Engineer: The target is a FlgD Ig-like domain-containing protein from the FCB group.

Target sequence: MQLKQNYPNPFNPATTIPFALSADLFANGHRPVVSLKIYNVLAQLVATPILQGSGEQVDNLQLSCSSATECSFSAYWDGNVRSTGQQAASGVYIYQLVVDGRRFTKKMIIMK

Starting minibinder: DEEEEELELMLELFLVLMAPFVGNERLRGLFERAMRSLARGLNYRAFLKFMTEFFMILDDEEMDEFWDQFMEAYQRFRRRFERRRR

In silico complex, binder last:
Amino acid sequence: MQLKQNYPNPFNPATTIPFALSADLFANGHRPVVSLKIYNVLAQLVATPILQGSGEQVDNLQLSCSSATECSFSAYWDGNVRSTGQQAASGVYIYQLVVDGRRFTKKMIIMK
Amino acid sequence: DEEEEELELMLELFLVLMAPFVGNERLRGLFERAMRSLARGLNYRAFLKFMTEFFMILDDEEMDEFWDQFMEAYQRFRRRFERRRR
């Protein structure tokens, strides 16, 4: 499984965060539980992006996959801070994918 | 006040967690500047600048290693800080 670099990066105001899960995570009818969270450099939660296609927030979200090889997903962040509704300022942001307790982290850049 | 105390604690935490990476030439200079800033007094904007520069330098493997430790330590620190203030 893989957390991928967001695109565009740098971005303004929105970005796509791709990730891929191995098909074996779905074996025997299992549905992995996934969270994707965005933080600022002070470790404060900024947003939880939505899954493209369903529009559900990627927060303890159970995923399904019908592909036999690789299950690719994309999350979308409009650049708004959840607590304020305002656009996030220019700077570095950290995004972390958690899949059944395993964590993967990358950074992204907002440039206004 | 509260922001100054929290900022000082976060800088101390940051420096402790950053120390294993100072063998990286790109990070040594940042570490030295952060130490000098702490000795002279730190404001919120200077701290954000140091944090931003640090995260700009890290590669993906360093990000994975550092972020989990930072989040875990920061959350424990915040809980203790909040208890003292009650």

Analyst: All structures and outcomes here are computed, and none is confirmed by experiment.

Engineer: In the binder's third helix, Leu48 rests against target Leu42. Does L48E make it a weaker binder in the prediction?

Analyst: Stronger, in fact, so L48E enters the current lead. Glu48 only grazes target Val41 and Leu42, which doesn't explain the gain.

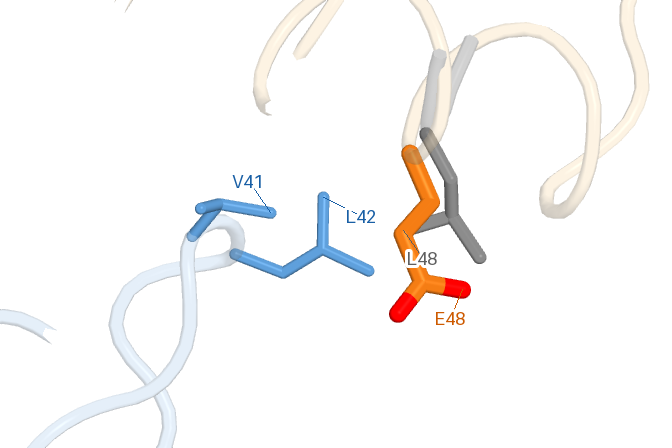
L48E beside target Val41 and Leu42, with the old side chain gray, the new one orange and target residues blue. These views use one predicted model apiece and draw its polar contacts as dashes; the discussion ignores those that don't recur across predictions.

Engineer: Binder Tyr44 touches target Leu42, the backbone of loop residue Leu58 hydrogen-bonds to target Lys107, and Asp60 forms a salt bridge with target Lys106. Does Y44S/L58A/D60S favor or disfavor predicted binding?

Analyst: It strongly disfavors it. Ala58 keeps the backbone bond, but neither serine holds a lasting contact. Losing both nonpolar contact and a charge pair may hurt, though this trial can't separate the edits.

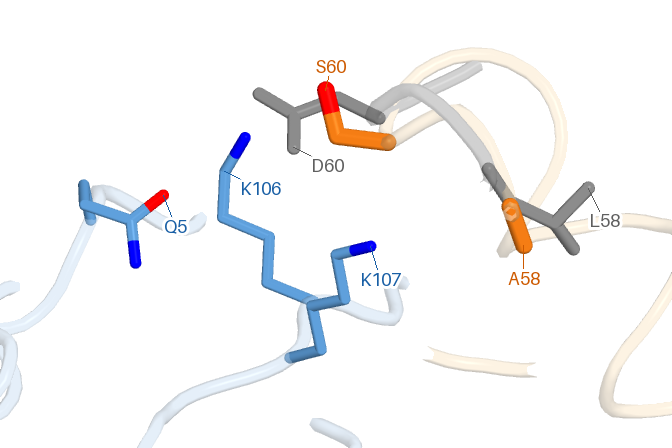
L58A/D60S near target Gln5, Lys106 and Lys107.

Engineer: Met71, in the binder's fourth helix, lies against target Tyr39 and Ala43. True or false: M71A would favor binding.

Analyst: False; predicted binding is about the same, and Met71 stays. Alanine just brushes Ala43, so methionine's reach seems to add little.

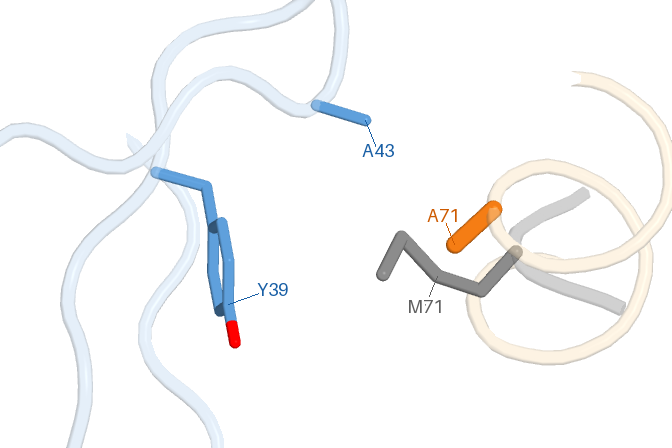
M71A with target Tyr39 and Ala43.

Engineer: Met10, in the binder's first helix, meets target Leu42. How would M10Y change the interaction?

Analyst: Hardly at all in the prediction, so it isn't adopted. Tyr10 keeps that contact and hydrogen-bonds to Leu42's backbone, perhaps only replacing a bond to water.

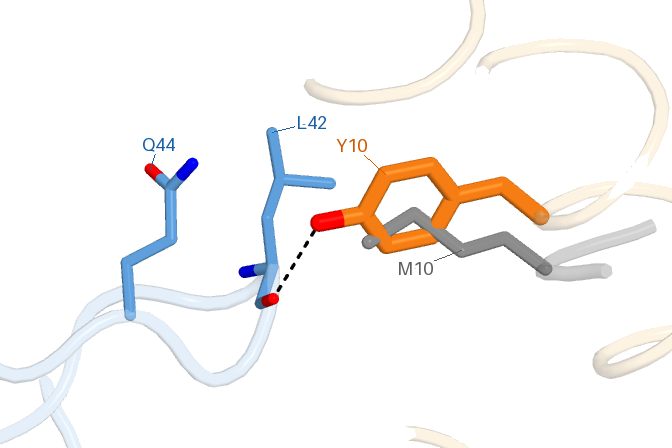
M10Y with target Leu42 and Gln44.

Engineer: Asp64, in the binder's fourth helix, hydrogen-bonds to the backbone of target Thr105. Is D64T tolerated without loss of predicted affinity?

Analyst: No, predicted affinity falls. Thr64 keeps the bond and also nestles against Thr105, so the contacts offer no explanation. Threonine's branching close to the backbone may suit the helix poorly.

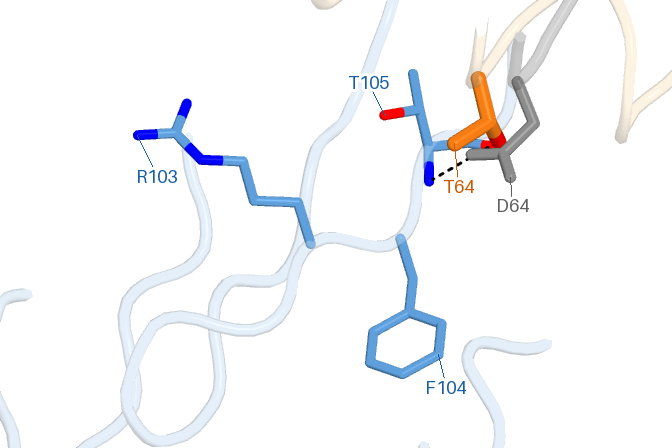
D64T with target Arg103, Phe104 and Thr105.

Engineer: Binder Asp68 hydrogen-bonds to target Gln96. Would a D68P variant lose grip?

Analyst: No, its modelled grip stays much the same, and the current lead stands. Pro68 only skims target Gln96, Arg103 and Thr105. The bond looks dispensable, although proline generally strains helices.

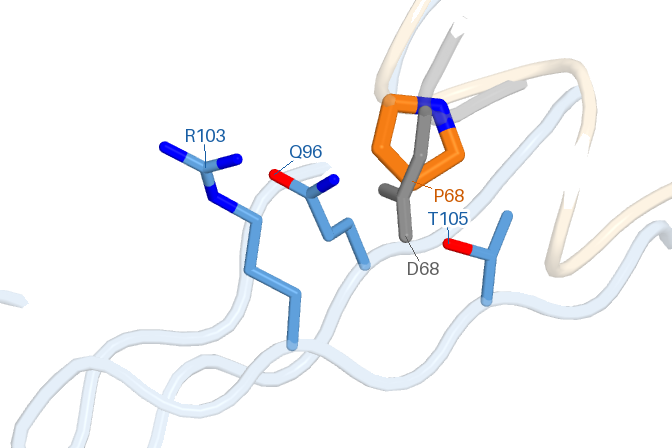
D68P with target Gln96, Arg103 and Thr105.

Engineer: Back to binder Leu58 and its backbone bond to target Lys107. Is L58A alone predicted to weaken binding?

Analyst: Yes, it is. Ala58 now makes only glancing contact with Lys107. Binder Met63 trades target Ile94 for Lys106, and binder Tyr44 leaves target Leu42. Leucine's bulk may help position the loop and adjoining helices.

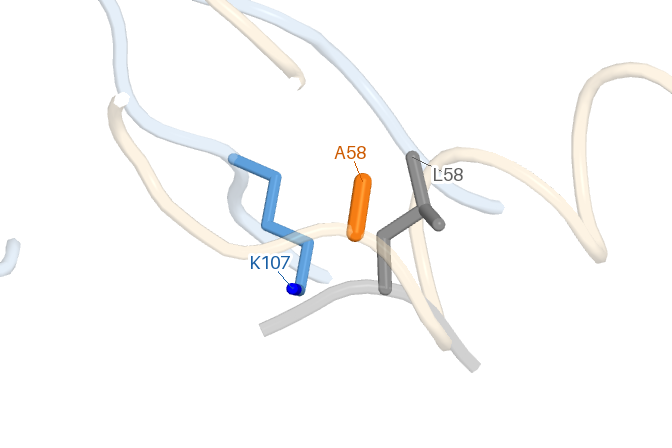
L58A with target Lys107.

Engineer: Tyr74, in the binder's fourth helix, has no consistent contact in the current lead. Does Y74M favor or disfavor binding?

Analyst: It favors predicted binding and joins L48E in the current lead. Met74 settles against target Leu42 and Ala43, and binder Arg78 gains a hydrogen bond to Leu42's backbone, though binder Tyr44 loses touch with Leu42. A flexible, nonpolar chain probably fits this hydrophobic loop better than a rigid ring.

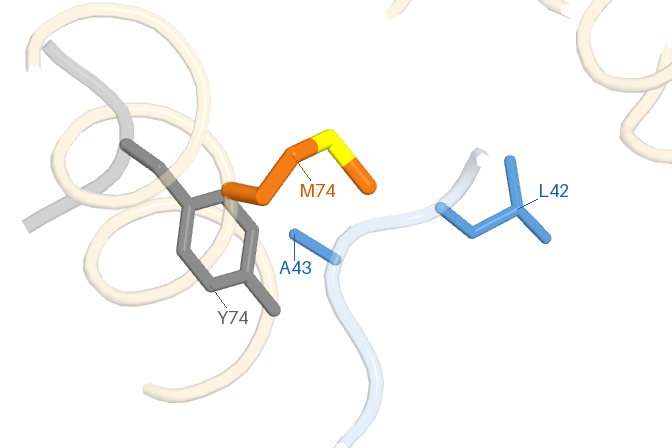
Y74M with target Leu42 and Ala43.

Engineer: Binder Leu58 still bonds to target Lys107 through its backbone. True or false: L58E would favor binding.

Analyst: False; it disfavors binding in the prediction. Glu58 keeps that bond but forms no salt bridge. Binder Met56 loses its own backbone bond to Lys107, and binder Phe70 leaves target Leu42, while binder Asp64 gains contacts. As with alanine, the loop may miss leucine's hydrophobic support.

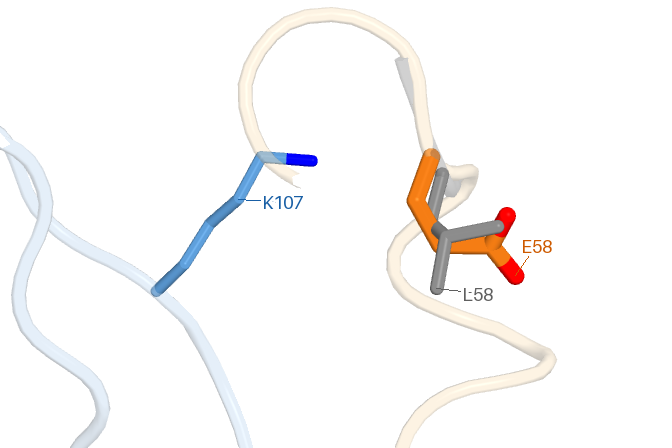
L58E with target Lys107.

Engineer: Binder Met71 now touches only target Tyr39. How would M71L change the interaction?

Analyst: It likely wouldn't, by the prediction, so methionine remains. Leu71 also meets Tyr39, and binder Tyr44 regains target Leu42. Together with the alanine result, this suggests a forgiving position.

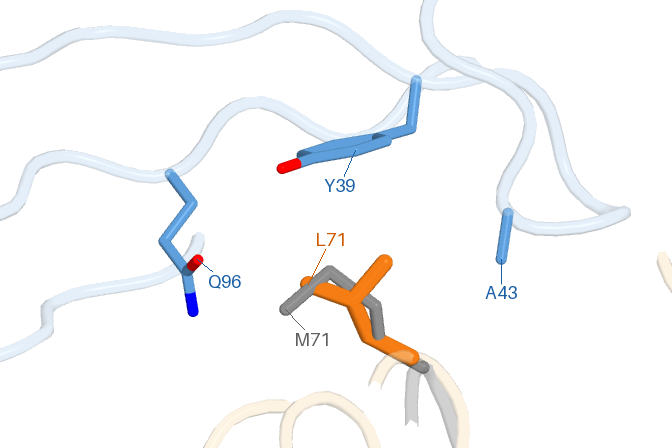
M71L with target Tyr39, Ala43 and Gln96.

Engineer: Phe55, in the binder's third helix, covers target Val41 and Ile94, and its backbone bonds to target Lys107. Is F55V tolerated?

Analyst: Yes, with predicted affinity about unchanged, though it isn't kept. Val55 retains only the backbone bond, and binder Met56 loses target Ile109. Binder Trp67 now reaches Val41 and binder Met63 reaches Lys107, possibly compensating.

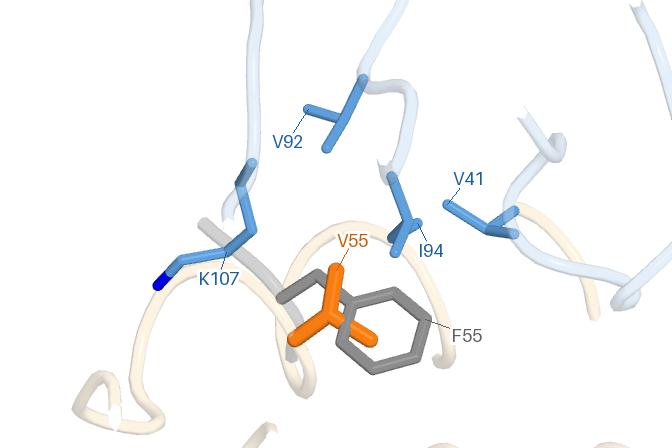
F55V with target Val41, Val92, Ile94 and Lys107.

Engineer: Binder Met74 sits against target Leu42 and Ala43. Would M74H loosen the grip?

Analyst: Yes, the modelled grip loosens. His74 touches only Ala43, and binder Arg78 loses its bond to Leu42's backbone. Like tyrosine, histidine may be too rigid and polar for this spot.

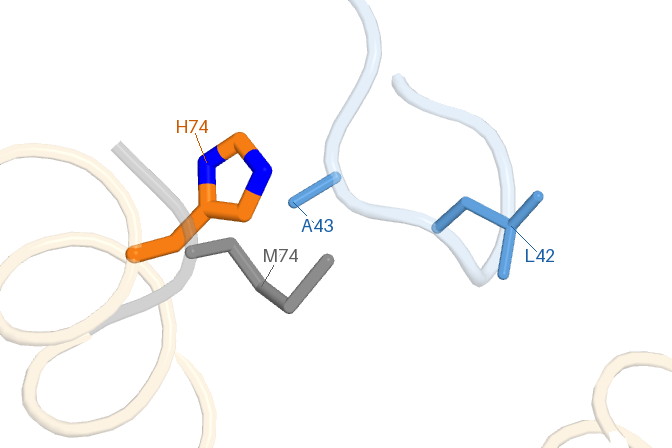
M74H with target Leu42 and Ala43.

Engineer: Phe70, in the binder's fourth helix, spans target Val41, Leu42 and Ala43. Does F70L make a weaker binder?

Analyst: Yes, weaker in the prediction. Leu70 reaches only Ala43, and binder Met74 loses that residue, although binder Asp64 gains a bond to target Thr105. A broad ring probably covers the loop better.

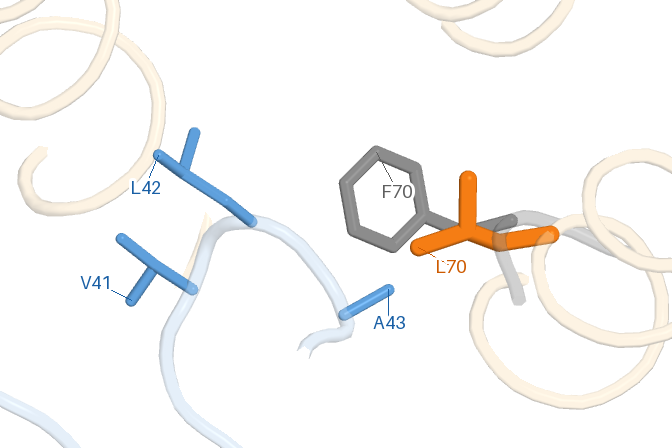
F70L with target Val41, Leu42 and Ala43.

Engineer: Binder Glu48 now touches target Leu42. Binder Phe55 covers target Val41 and Ile94, binder Met56 covers target Val92 and Ile109, and both backbones bond to target Lys107. Does E48K/F55P/M56V favor or disfavor binding?

Analyst: It heavily disfavors predicted binding. Lys48 has no stable contact, Pro55 keeps only Val41, and Val56 only Val92. Both backbone bonds vanish, and binder Phe47, Met51 and Thr52 lose their contacts. Proline lacks an amide hydrogen and may distort this helix, but no single edit can be blamed.

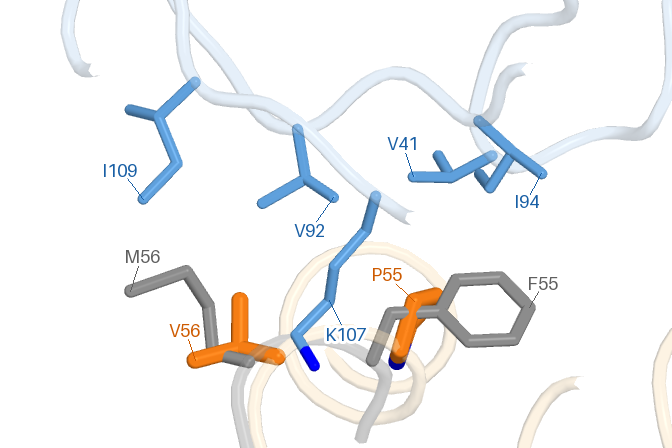
F55P/M56V with target Val41, Val92, Ile94, Lys107 and Ile109.

Engineer: Back to binder Phe70, over target Val41, Leu42 and Ala43. True or false: F70Y would favor binding.

Analyst: False; predicted binding is essentially unaffected, so the current lead holds. Tyr70 keeps Val41 and Ala43 and hydrogen-bonds to Val41's backbone, but gives up Leu42. The exchange seems even, and fits a preference for an aromatic ring.

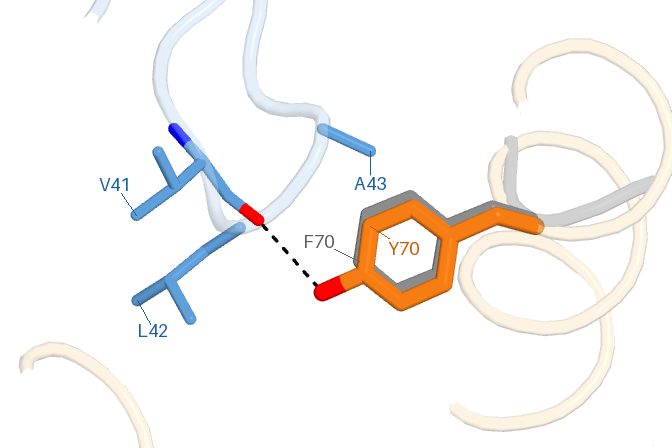
F70Y with target Val41, Leu42 and Ala43.

Engineer: Binder Met63 touches target Ile94 and Thr105, binder Asp64 bonds to Thr105's backbone, and binder Phe70 covers target Val41 through Ala43. How would M63L/D64Q/F70Y change the interaction?

Analyst: It is predicted to strengthen it, and all three edits enter the current lead. Leu63 keeps its partners and adds target Lys106 and Lys107. Gln64 bonds to the backbones of target Arg103 and Thr105 and leans on target Phe104, while Tyr70 bonds to Val41's backbone and touches Ala43. Since F70Y alone is neutral, the gain probably involves a closer fit along the target strand at 63 or 64, though neither edit is isolated.

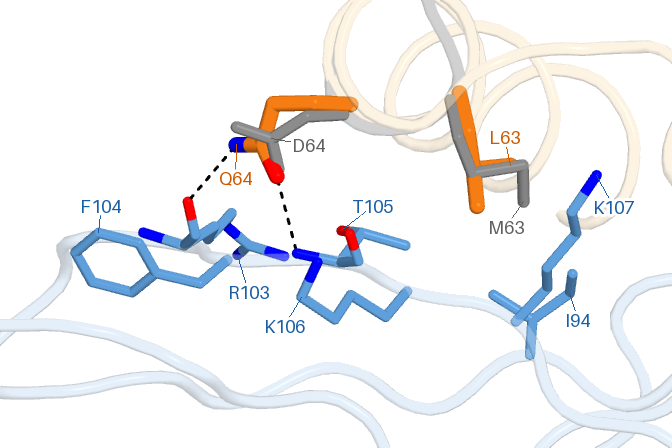
M63L/D64Q with target Ile94 and Arg103 through Lys107.

Engineer: Which design comes out best overall?

Analyst: The one carrying L48E/M63L/D64Q/F70Y/Y74M. It is predicted to bind far better than the start, with a confidently modelled interface.

Final sequence: DEEEEELELMLELFLVLMAPFVGNERLRGLFERAMRSLARGLNYRAFEKFMTEFFMILDDEELQEFWDQYMEAMQRFRRRFERRRR

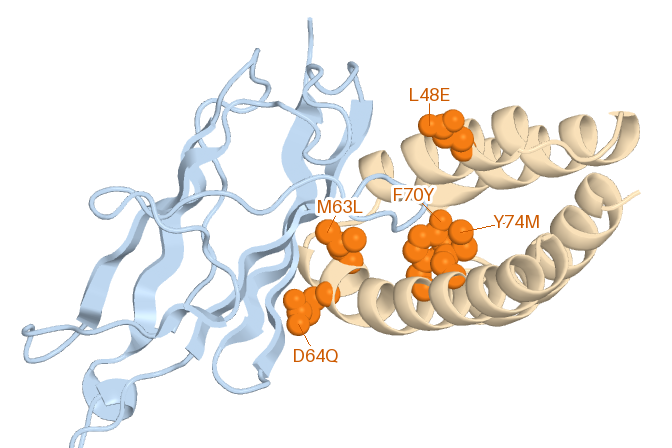
The final complex, with the target pale blue, the binder pale orange and the changed side chains as orange spheres.

Engineer: What does this target want from a binder?

Analyst: The predictions favor covering its Val41 to Ala43 loop with an aromatic ring at binder position 70 and flexible, nonpolar methionine at 74, with binder Arg78 bonding to the loop's backbone. Binder Phe47, Met51, Thr52, Met56 and Trp67 supply further nonpolar contact to that loop and the neighboring strands, though none is tested alone. At binder position 48, glutamate is favored over leucine.

Along the target's Arg103 to Lys107 strand, they favor backbone bonds from binder positions 55, 56 and 58, leucine at 58, and Leu63 with Gln64, in a design that retains the salt bridge from binder Asp60 to target Lys106. Binder positions 10, 68 and 71 tolerate the edits tried, and 55 accepts valine.

The predictions argue against alanine or glutamate at binder position 58, threonine at 64, leucine at 70, tyrosine or histidine at 74, and the combinations Y44S/L58A/D60S and E48K/F55P/M56V. An added hydrogen bond alone is no assurance of better predicted binding.